How can a small helical protein grip a surface that offers mostly polar and charged side chains, all of them competing for water? That is the problem at this site on L-threonylcarbamoyladenylate synthase from Francisellaceae, where helices and loops face two helices of a 93-residue minibinder. All structures and outcomes here are computed from models of the complex, not measured.

Target sequence: MLTKDLNKIIGEITEDNVVSIPTDTVYGLSCNISKAAVAKVINLKKRDSSKGFIIISHDHKHLLKYADTTKLSNEQINKISSKQAQPTTWIVPGKKDIQWLTGDKTTIAIRLVTTEIVTYICENINDAIISTSANISGKDFINNAKSISKTFDNIYVLETEVRSSQPSRIIDIISGQQYR

Starting binder: NERQERLYLRNMVRIRFKTVRENLQYLRQALREFREQLREFRRSGGGGGGSEERRKFREALRTLIDNFADFPFYRAEFLEALRRFRRFLRENQ

Predicted starting complex, target first:
Amino acid sequence: MLTKDLNKIIGEITEDNVVSIPTDTVYGLSCNISKAAVAKVINLKKRDSSKGFIIISHDHKHLLKYADTTKLSNEQINKISSKQAQPTTWIVPGKKDIQWLTGDKTTIAIRLVTTEIVTYICENINDAIISTSANISGKDFINNAKSISKTFDNIYVLETEVRSSQPSRIIDIISGQQYR
Amino acid sequence: NERQERLYLRNMVRIRFKTVRENLQYLRQALREFREQLREFRRSGGGGGGSEERRKFREALRTLIDNFADFPFYRAEFLEALRRFRRFLRENQ
Repeated sequence: MLTKDLNKIIGEITEDNVVSIPTDTVYGLSCNISKAAVAKVINLKKRDSSKGFIIISHDHKHLLKYADTTKLSNEQINKISSKQAQPTTWIVPGKKDIQWLTGDKTTIAIRLVTTEIVTYICENINDAIISTSANISGKDFINNAKSISKTFDNIYVLETEVRSSQPSRIIDIISGQQYR
Repeated sequence: NERQERLYLRNMVRIRFKTVRENLQYLRQALREFREQLREFRRSGGGGGGSEERRKFREALRTLIDNFADFPFYRAEFLEALRRFRRFLRENQ
């Protein structure tokens, strides 16, 4: 279902429903950081788990509340809180109460995203959101609102002009290992 | 519609301004921490201090530099939101 109304998108997120919005990279599937909402994303993508789902916000405080900052230096906290030259997803230690999202892993993926849409949403909900690629498991991602709306039934897709973009880098904050 | 777009654009100005204020607070905090670590660095004999004191000083300096670099970015986002809202008001009287 296509919409241009950000307040409709916010309403769906707060009701633990799945939406599709553009980010600083490509269109993705997004939801509240809750077990109920994440389960709906897993089902829509025909996946086994939430492995590889990321947490995004414009406000680093929303991101850091899920990170185990006791395992990070001040320099590492500053780096994940700062604007990067290109979109960057940090793999960081996660708090125990978010480990339901990561399964057997002790890390989470976070990205600072200051685009207007993500900023407006996360400011209004006063929290970060889940983001994942808009694809059925094993298929290429979809980066336009109309095709996403045809592929994923019963979700609202924010209709806007999309500029072509590339996926983010993925870097482990502790080791410095770049996975992409 | 015009009313929804006006509200959205006005809210974006408010949100971006709030972000600028918060980042100014972070910059002030980074400056205070840098000043403290500079004092500690000087008490430990300057560049010849222990590895921990040197590390803390370098860390505080890096944080200050990053906050200075971040602030113009957030200022630019605020000015763009303001420009868009003022343009909208002009075009829709």

Each variant is built on the incumbent, the best design so far, and compared with it. Residues belong to the binder unless marked as the target's.

What does T19Q do in the first helix?

Result: The variant ranks higher and becomes the incumbent. T19 has no steady contact, whereas the longer glutamine just reaches target H58 and T119. Y8 also gains packing against target E116, but R16, D70 and E77 each lose a hydrogen bond, so the contacts only partly explain the gain.

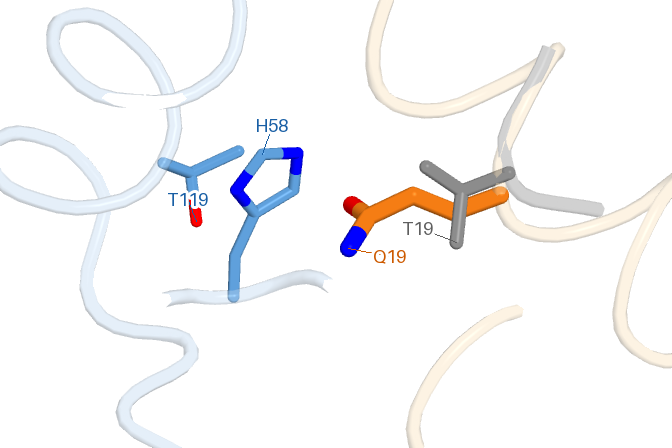
T19Q beside target H58 and T119, with the old side chain gray, the new one orange and target residues blue. Dashes in these pictures mark polar contacts in a single prediction; the text follows the consensus of the predictions, so the two can differ.

How does Q19Y + D66L fare, with one edit in each helix?

Result: It ranks far lower and is discarded. No reliable binding pose emerges, so its contacts are unknown. Tyrosine may crowd the space near target H58 and T119, and leucine cannot make the hydrogen bond from D66 to target N78. Either could be responsible.

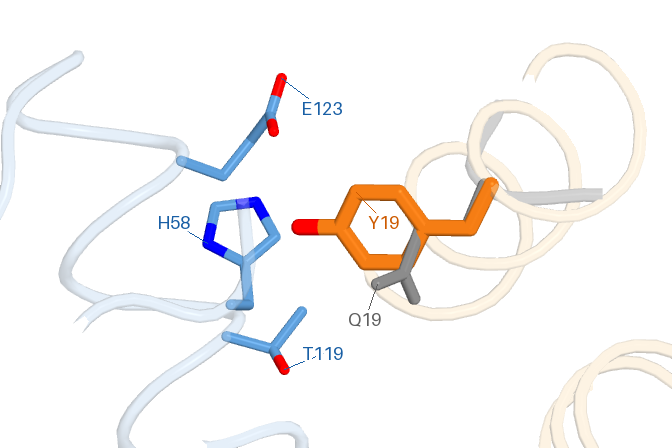
Q19Y overlaid on the earlier design's pose, with target H58, T119 and E123.

What comes of T63F + F73L in the second helix?

Result: The pair is predicted to be neutral, and the incumbent stays. Phenylalanine at 63 only grazes target N78, as threonine does. L73 keeps the packing on target K83 but loses target T114. New contacts from Y74 and E77 to target K83 may compensate.

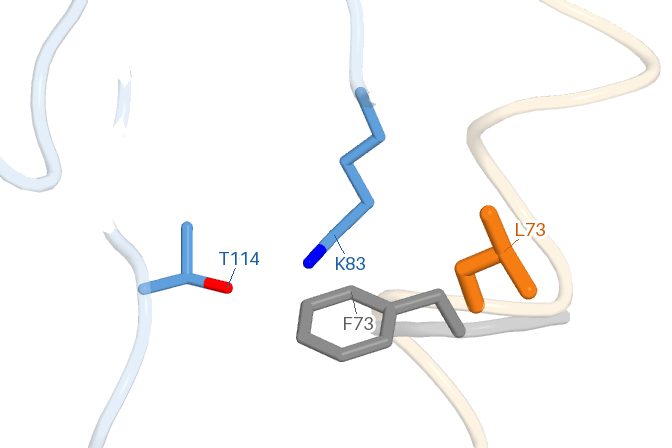
F73L with target K83 and T114.

What happens with A76Q, also in the second helix?

Result: The ranking hardly moves, and the edit is dropped. Neither alanine nor the longer, polar glutamine makes steady contact with the target.

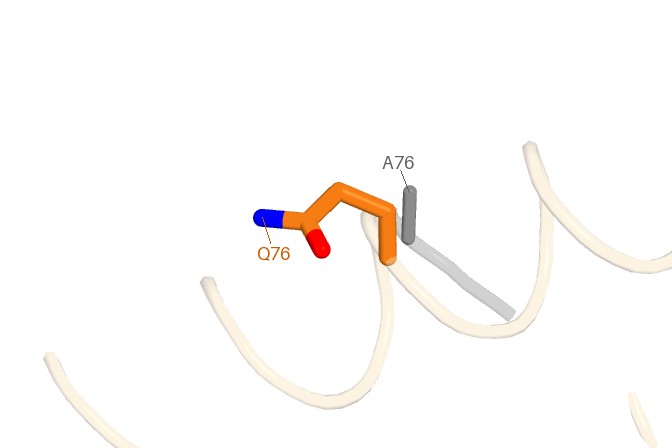
A76Q, with no target residue close enough to draw.

How does the design respond to D66Q?

Result: The edit is predicted to be strongly deleterious and is rejected. The variant has no dependable pose. D66 hydrogen-bonds to target N78, and glutamine, although capable of such bonds, is longer and uncharged. It may fit this spot poorly in this incumbent.

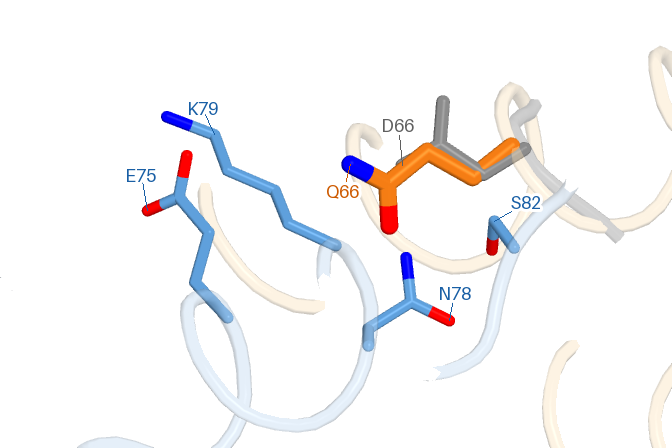
D66Q overlaid on the earlier design's pose, with target E75, N78, K79 and S82.

What is the effect of L79R in the second helix?

Result: The variant ranks about level and is set aside. Neither side chain engages the target steadily, so the added charge has no evident partner there.

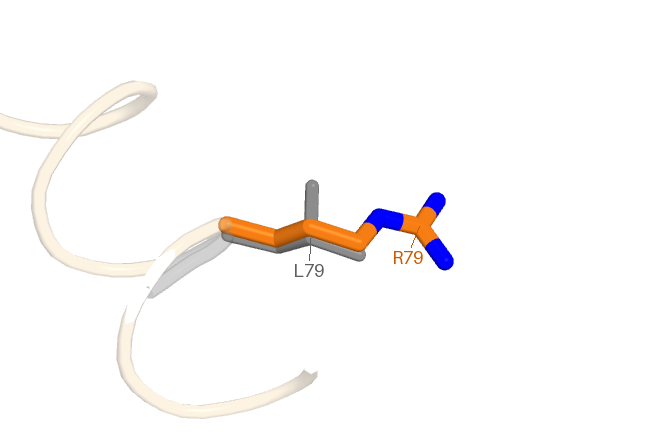
L79R, with no target residue within drawing range.

Where does T63I + E80R leave the design?

Result: It is a better predicted binder, and both edits are carried forward. T63 only brushes target N78, while I63 lies against target N74, E75 and N78. A branched hydrocarbon can cover the carbon portions of these polar residues, apparently fitting better than phenylalanine did. Position 80 has no steady contact before or after, but its charge reversal could contribute too.

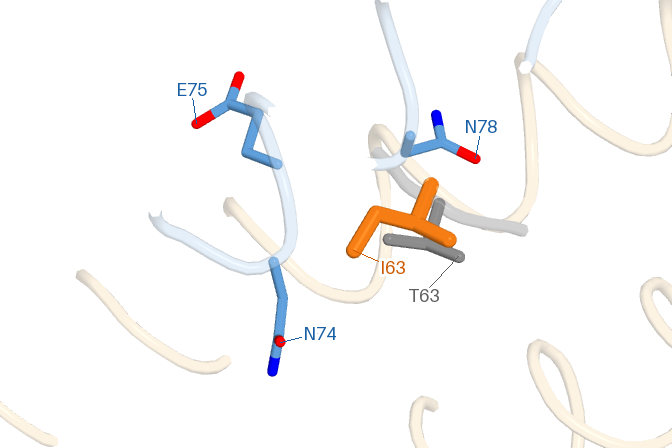
T63I with target N74, E75 and N78.

What does Q25M change in the first helix?

Result: Its predicted effect is neutral, so it is not retained. Glutamine and the more hydrophobic methionine both lack a steady target contact.

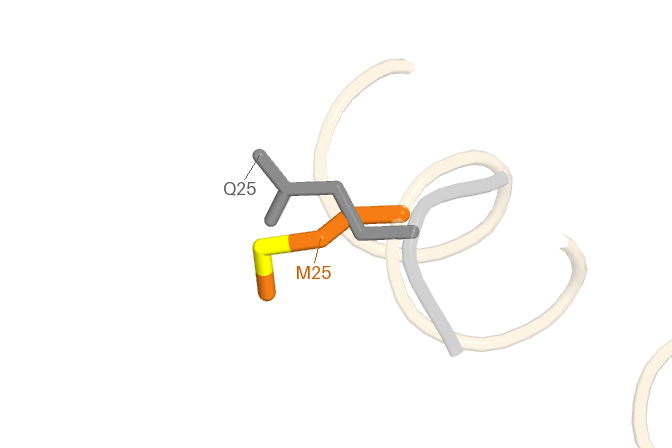
Q25M, with no target residue near enough to show.

How does Q4N + I15S play out in the first helix?

Result: This is a much poorer predicted binder, with no trustworthy pose, and it is dropped. Q4 only skims target D5 and N7, whereas I15 packs against target Y120 and E123. Trading that hydrophobic bulk for a small hydroxyl is the likelier cause, though neither edit is tested alone.

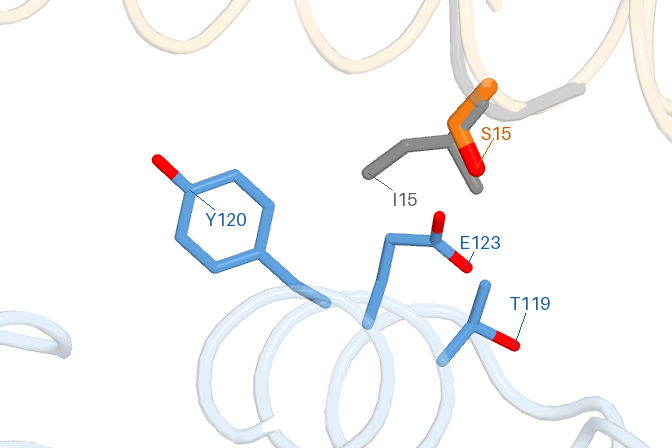
I15S overlaid on the earlier design's pose, with target T119, Y120 and E123.

What about N1D, at the start of the chain?

Result: It ranks much the same, leaving the incumbent in place. This loop position holds no steady contact with the target, whether neutral or acidic.

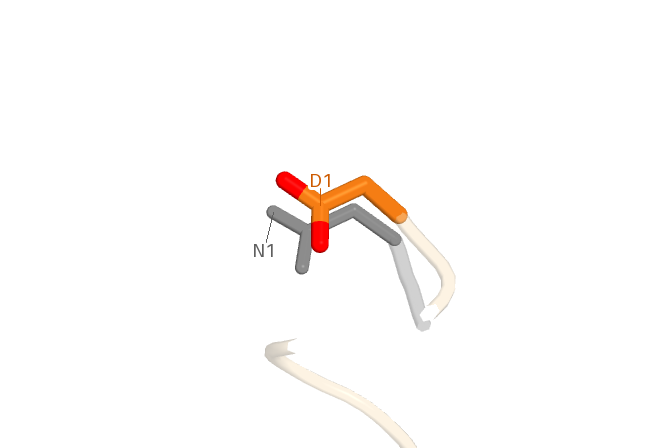
N1D, with no target residue close enough to draw.

What follows from N11S + Q19E in the first helix?

Result: The variant ranks lower and is rejected. Position 11 still grazes target Y120, and position 19 still grazes target H58 and T119, so the contacts do not explain the drop. A new negative charge may be unwelcome near acidic residues such as target E123, but the serine could also matter.

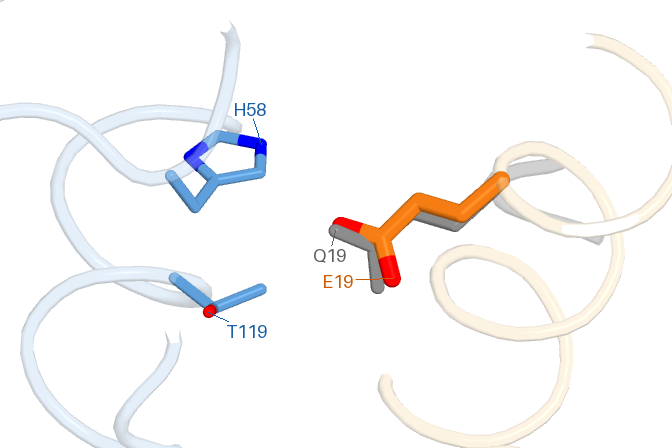
Q19E with target H58 and T119.

How does Q25M + N67K compare?

Result: The pair is predicted to be beneficial and gives the new incumbent. N67 hydrogen-bonds to target N78, while the longer lysine reaches target S81 instead, and D70 loses its packing on target S82. M25 again has no steady contact. Since Q25M alone is neutral on the same background, N67K probably supplies the gain.

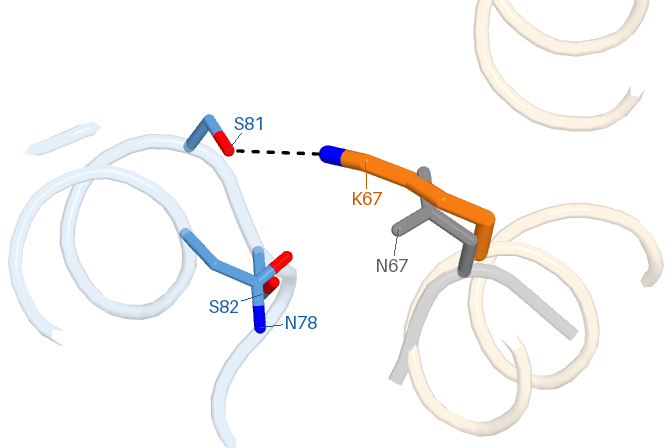
N67K with target N78, S81 and S82.

What do the neighboring edits I15Y + R16H do?

Result: They rank far lower and are discarded. The model cannot place this variant with confidence. Tyrosine may be too large for the place of I15 against target Y120 and E123, and histidine may be too short to copy the hydrogen bond from R16 to the target T114 backbone.

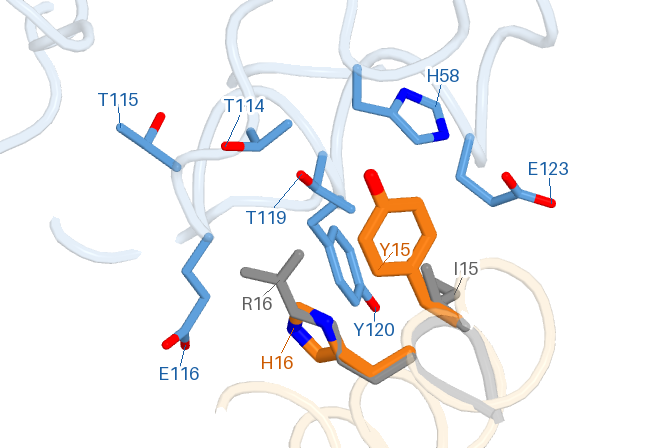
I15Y + R16H overlaid on the earlier design's pose, with target H58, T114, T115, E116, T119, Y120 and E123.

What happens with I15Y + R62K?

Result: Predicted binding is far poorer, again without a reliable pose, and the incumbent stands. R62 packs against target E75 and forms a salt bridge with it, and lysine at least preserves the charge. Suspicion falls on I15Y, shared with the previous variant, though it is never isolated.

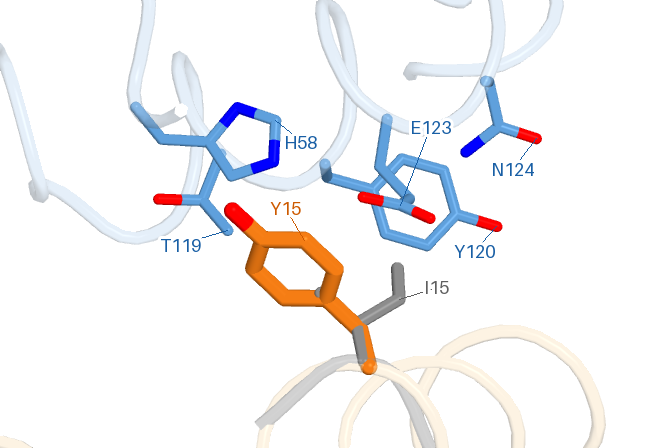
I15Y overlaid on the earlier design's pose, with target H58, T119, Y120, E123 and N124.

How does F73W + R84Q fare in the second helix?

Result: The variant ranks about even and is not adopted. Tryptophan covers target K83 and T114 just as phenylalanine does. Q84 gives up the salt bridge to target E116 and scarcely reaches it, and Y8 loses packing there. Gains from K67 to target N78 and from Y74 to target K83 may balance this.

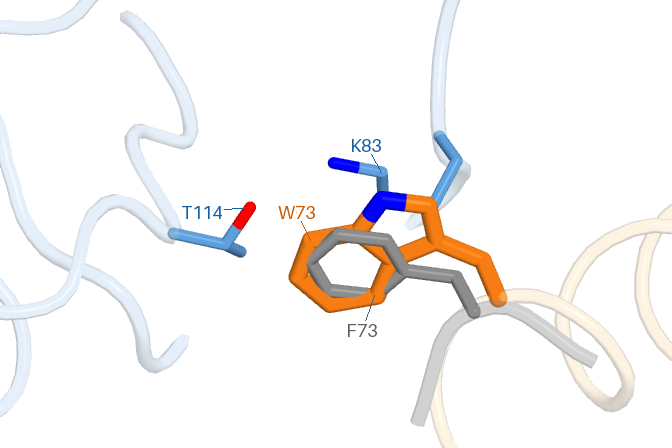
F73W with target K83 and T114.

What is the effect of E59R + D66M in the same helix?

Result: The combination is predicted to be neutral and is left behind. R59 keeps the packing on target E75 while removing a like-charge pairing. M66 replaces the hydrogen bond to target N78 with packing on target N78 and K79, and K67 now bonds to that asparagine. Aspartate is therefore replaceable here, unlike in the earlier variants, perhaps thanks to methionine's flexibility, R59 or the changed background.

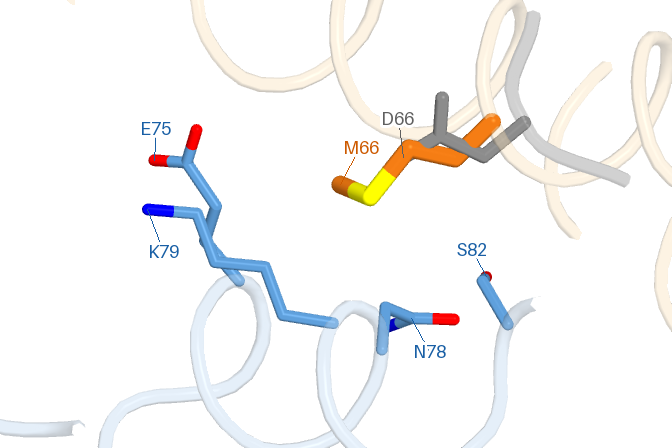
D66M with target E75, N78, K79 and S82.

Where does I15V + K18E in the first helix rank?

Result: It ranks lower and is rejected. The shorter valine still meets target E123 but no longer packs on target Y120. E18 loses both the packing and the salt bridge that K18 makes with target E123, and it carries the same charge as that glutamate. Both losses plausibly count.

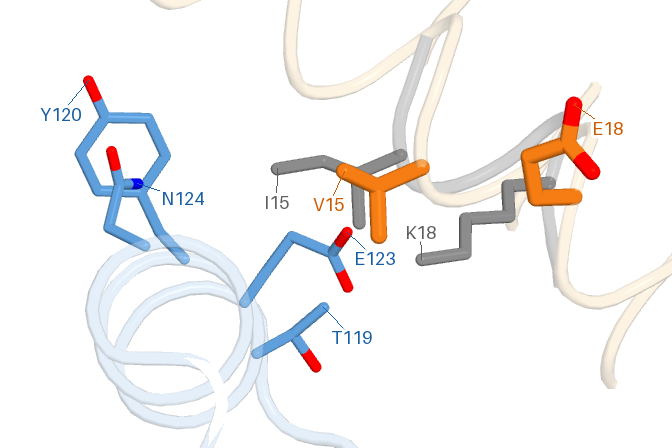
I15V + K18E with target T119, Y120, E123 and N124.

What comes of M12Y + F73S, one edit in each helix?

Result: The ranking is essentially unchanged, and the incumbent remains. Y12 rests on target E116 and Y120 as methionine does. S73 loses target T114 but packs on and hydrogen-bonds to target K83. Elsewhere, R16, Q19 and Y74 gain packing, while Y8 loses some and R62 loses its salt bridge, so the changes may cancel.

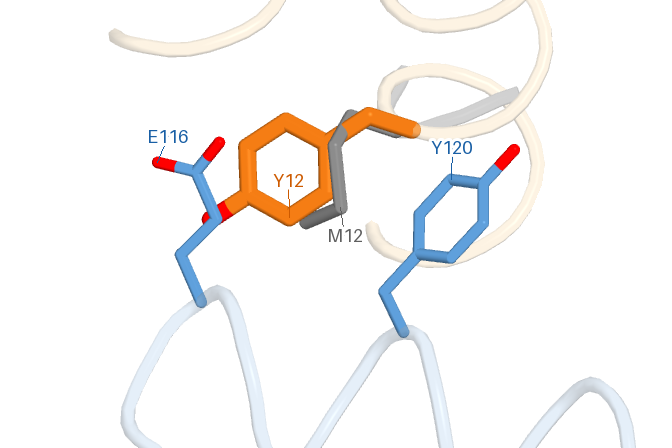
M12Y with target E116 and Y120.

The best design carries T19Q + Q25M + T63I + N67K + E80R. It ranks far higher than the start and has a confidently predicted interface.

Final sequence: NERQERLYLRNMVRIRFKQVRENLMYLRQALREFREQLREFRRSGGGGGGSEERRKFREALRILIDKFADFPFYRAEFLRALRRFRRFLRENQ

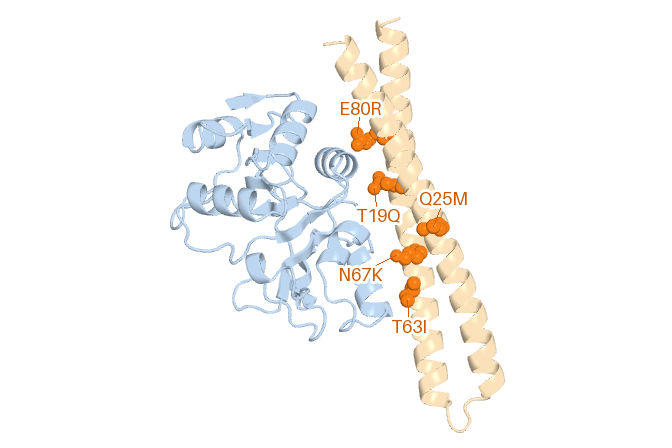
The whole final complex, with the target pale blue, the binder pale orange and side chains that differ from the start as orange spheres.

On the first helix, the predictions favor a hydrophobic patch of Y8, M12 and I15 over target Y120. Isoleucine looks best at 15, since every smaller or larger replacement ranks lower, though always alongside another edit. Around the patch, R16 bonds to the target T114 backbone, K18 pairs with target E123, E22 and Y26 engage target K61, and neutral glutamine suits position 19.

On the second helix, they favor isoleucine at 63 against target N74 and N78, aspartate at 66 bonding to target N78, and lysine at 67 reaching target S81. R62 pairs with target E75, and in the final model both R80 and R84 form salt bridges to target E116. Position 73 tolerates varied side chains against target K83, while edits at 1, 25, 76 and 79 make little difference alone. The predictions argue against resizing I15, placing acids at 18 or 19, and substituting glutamine at 66.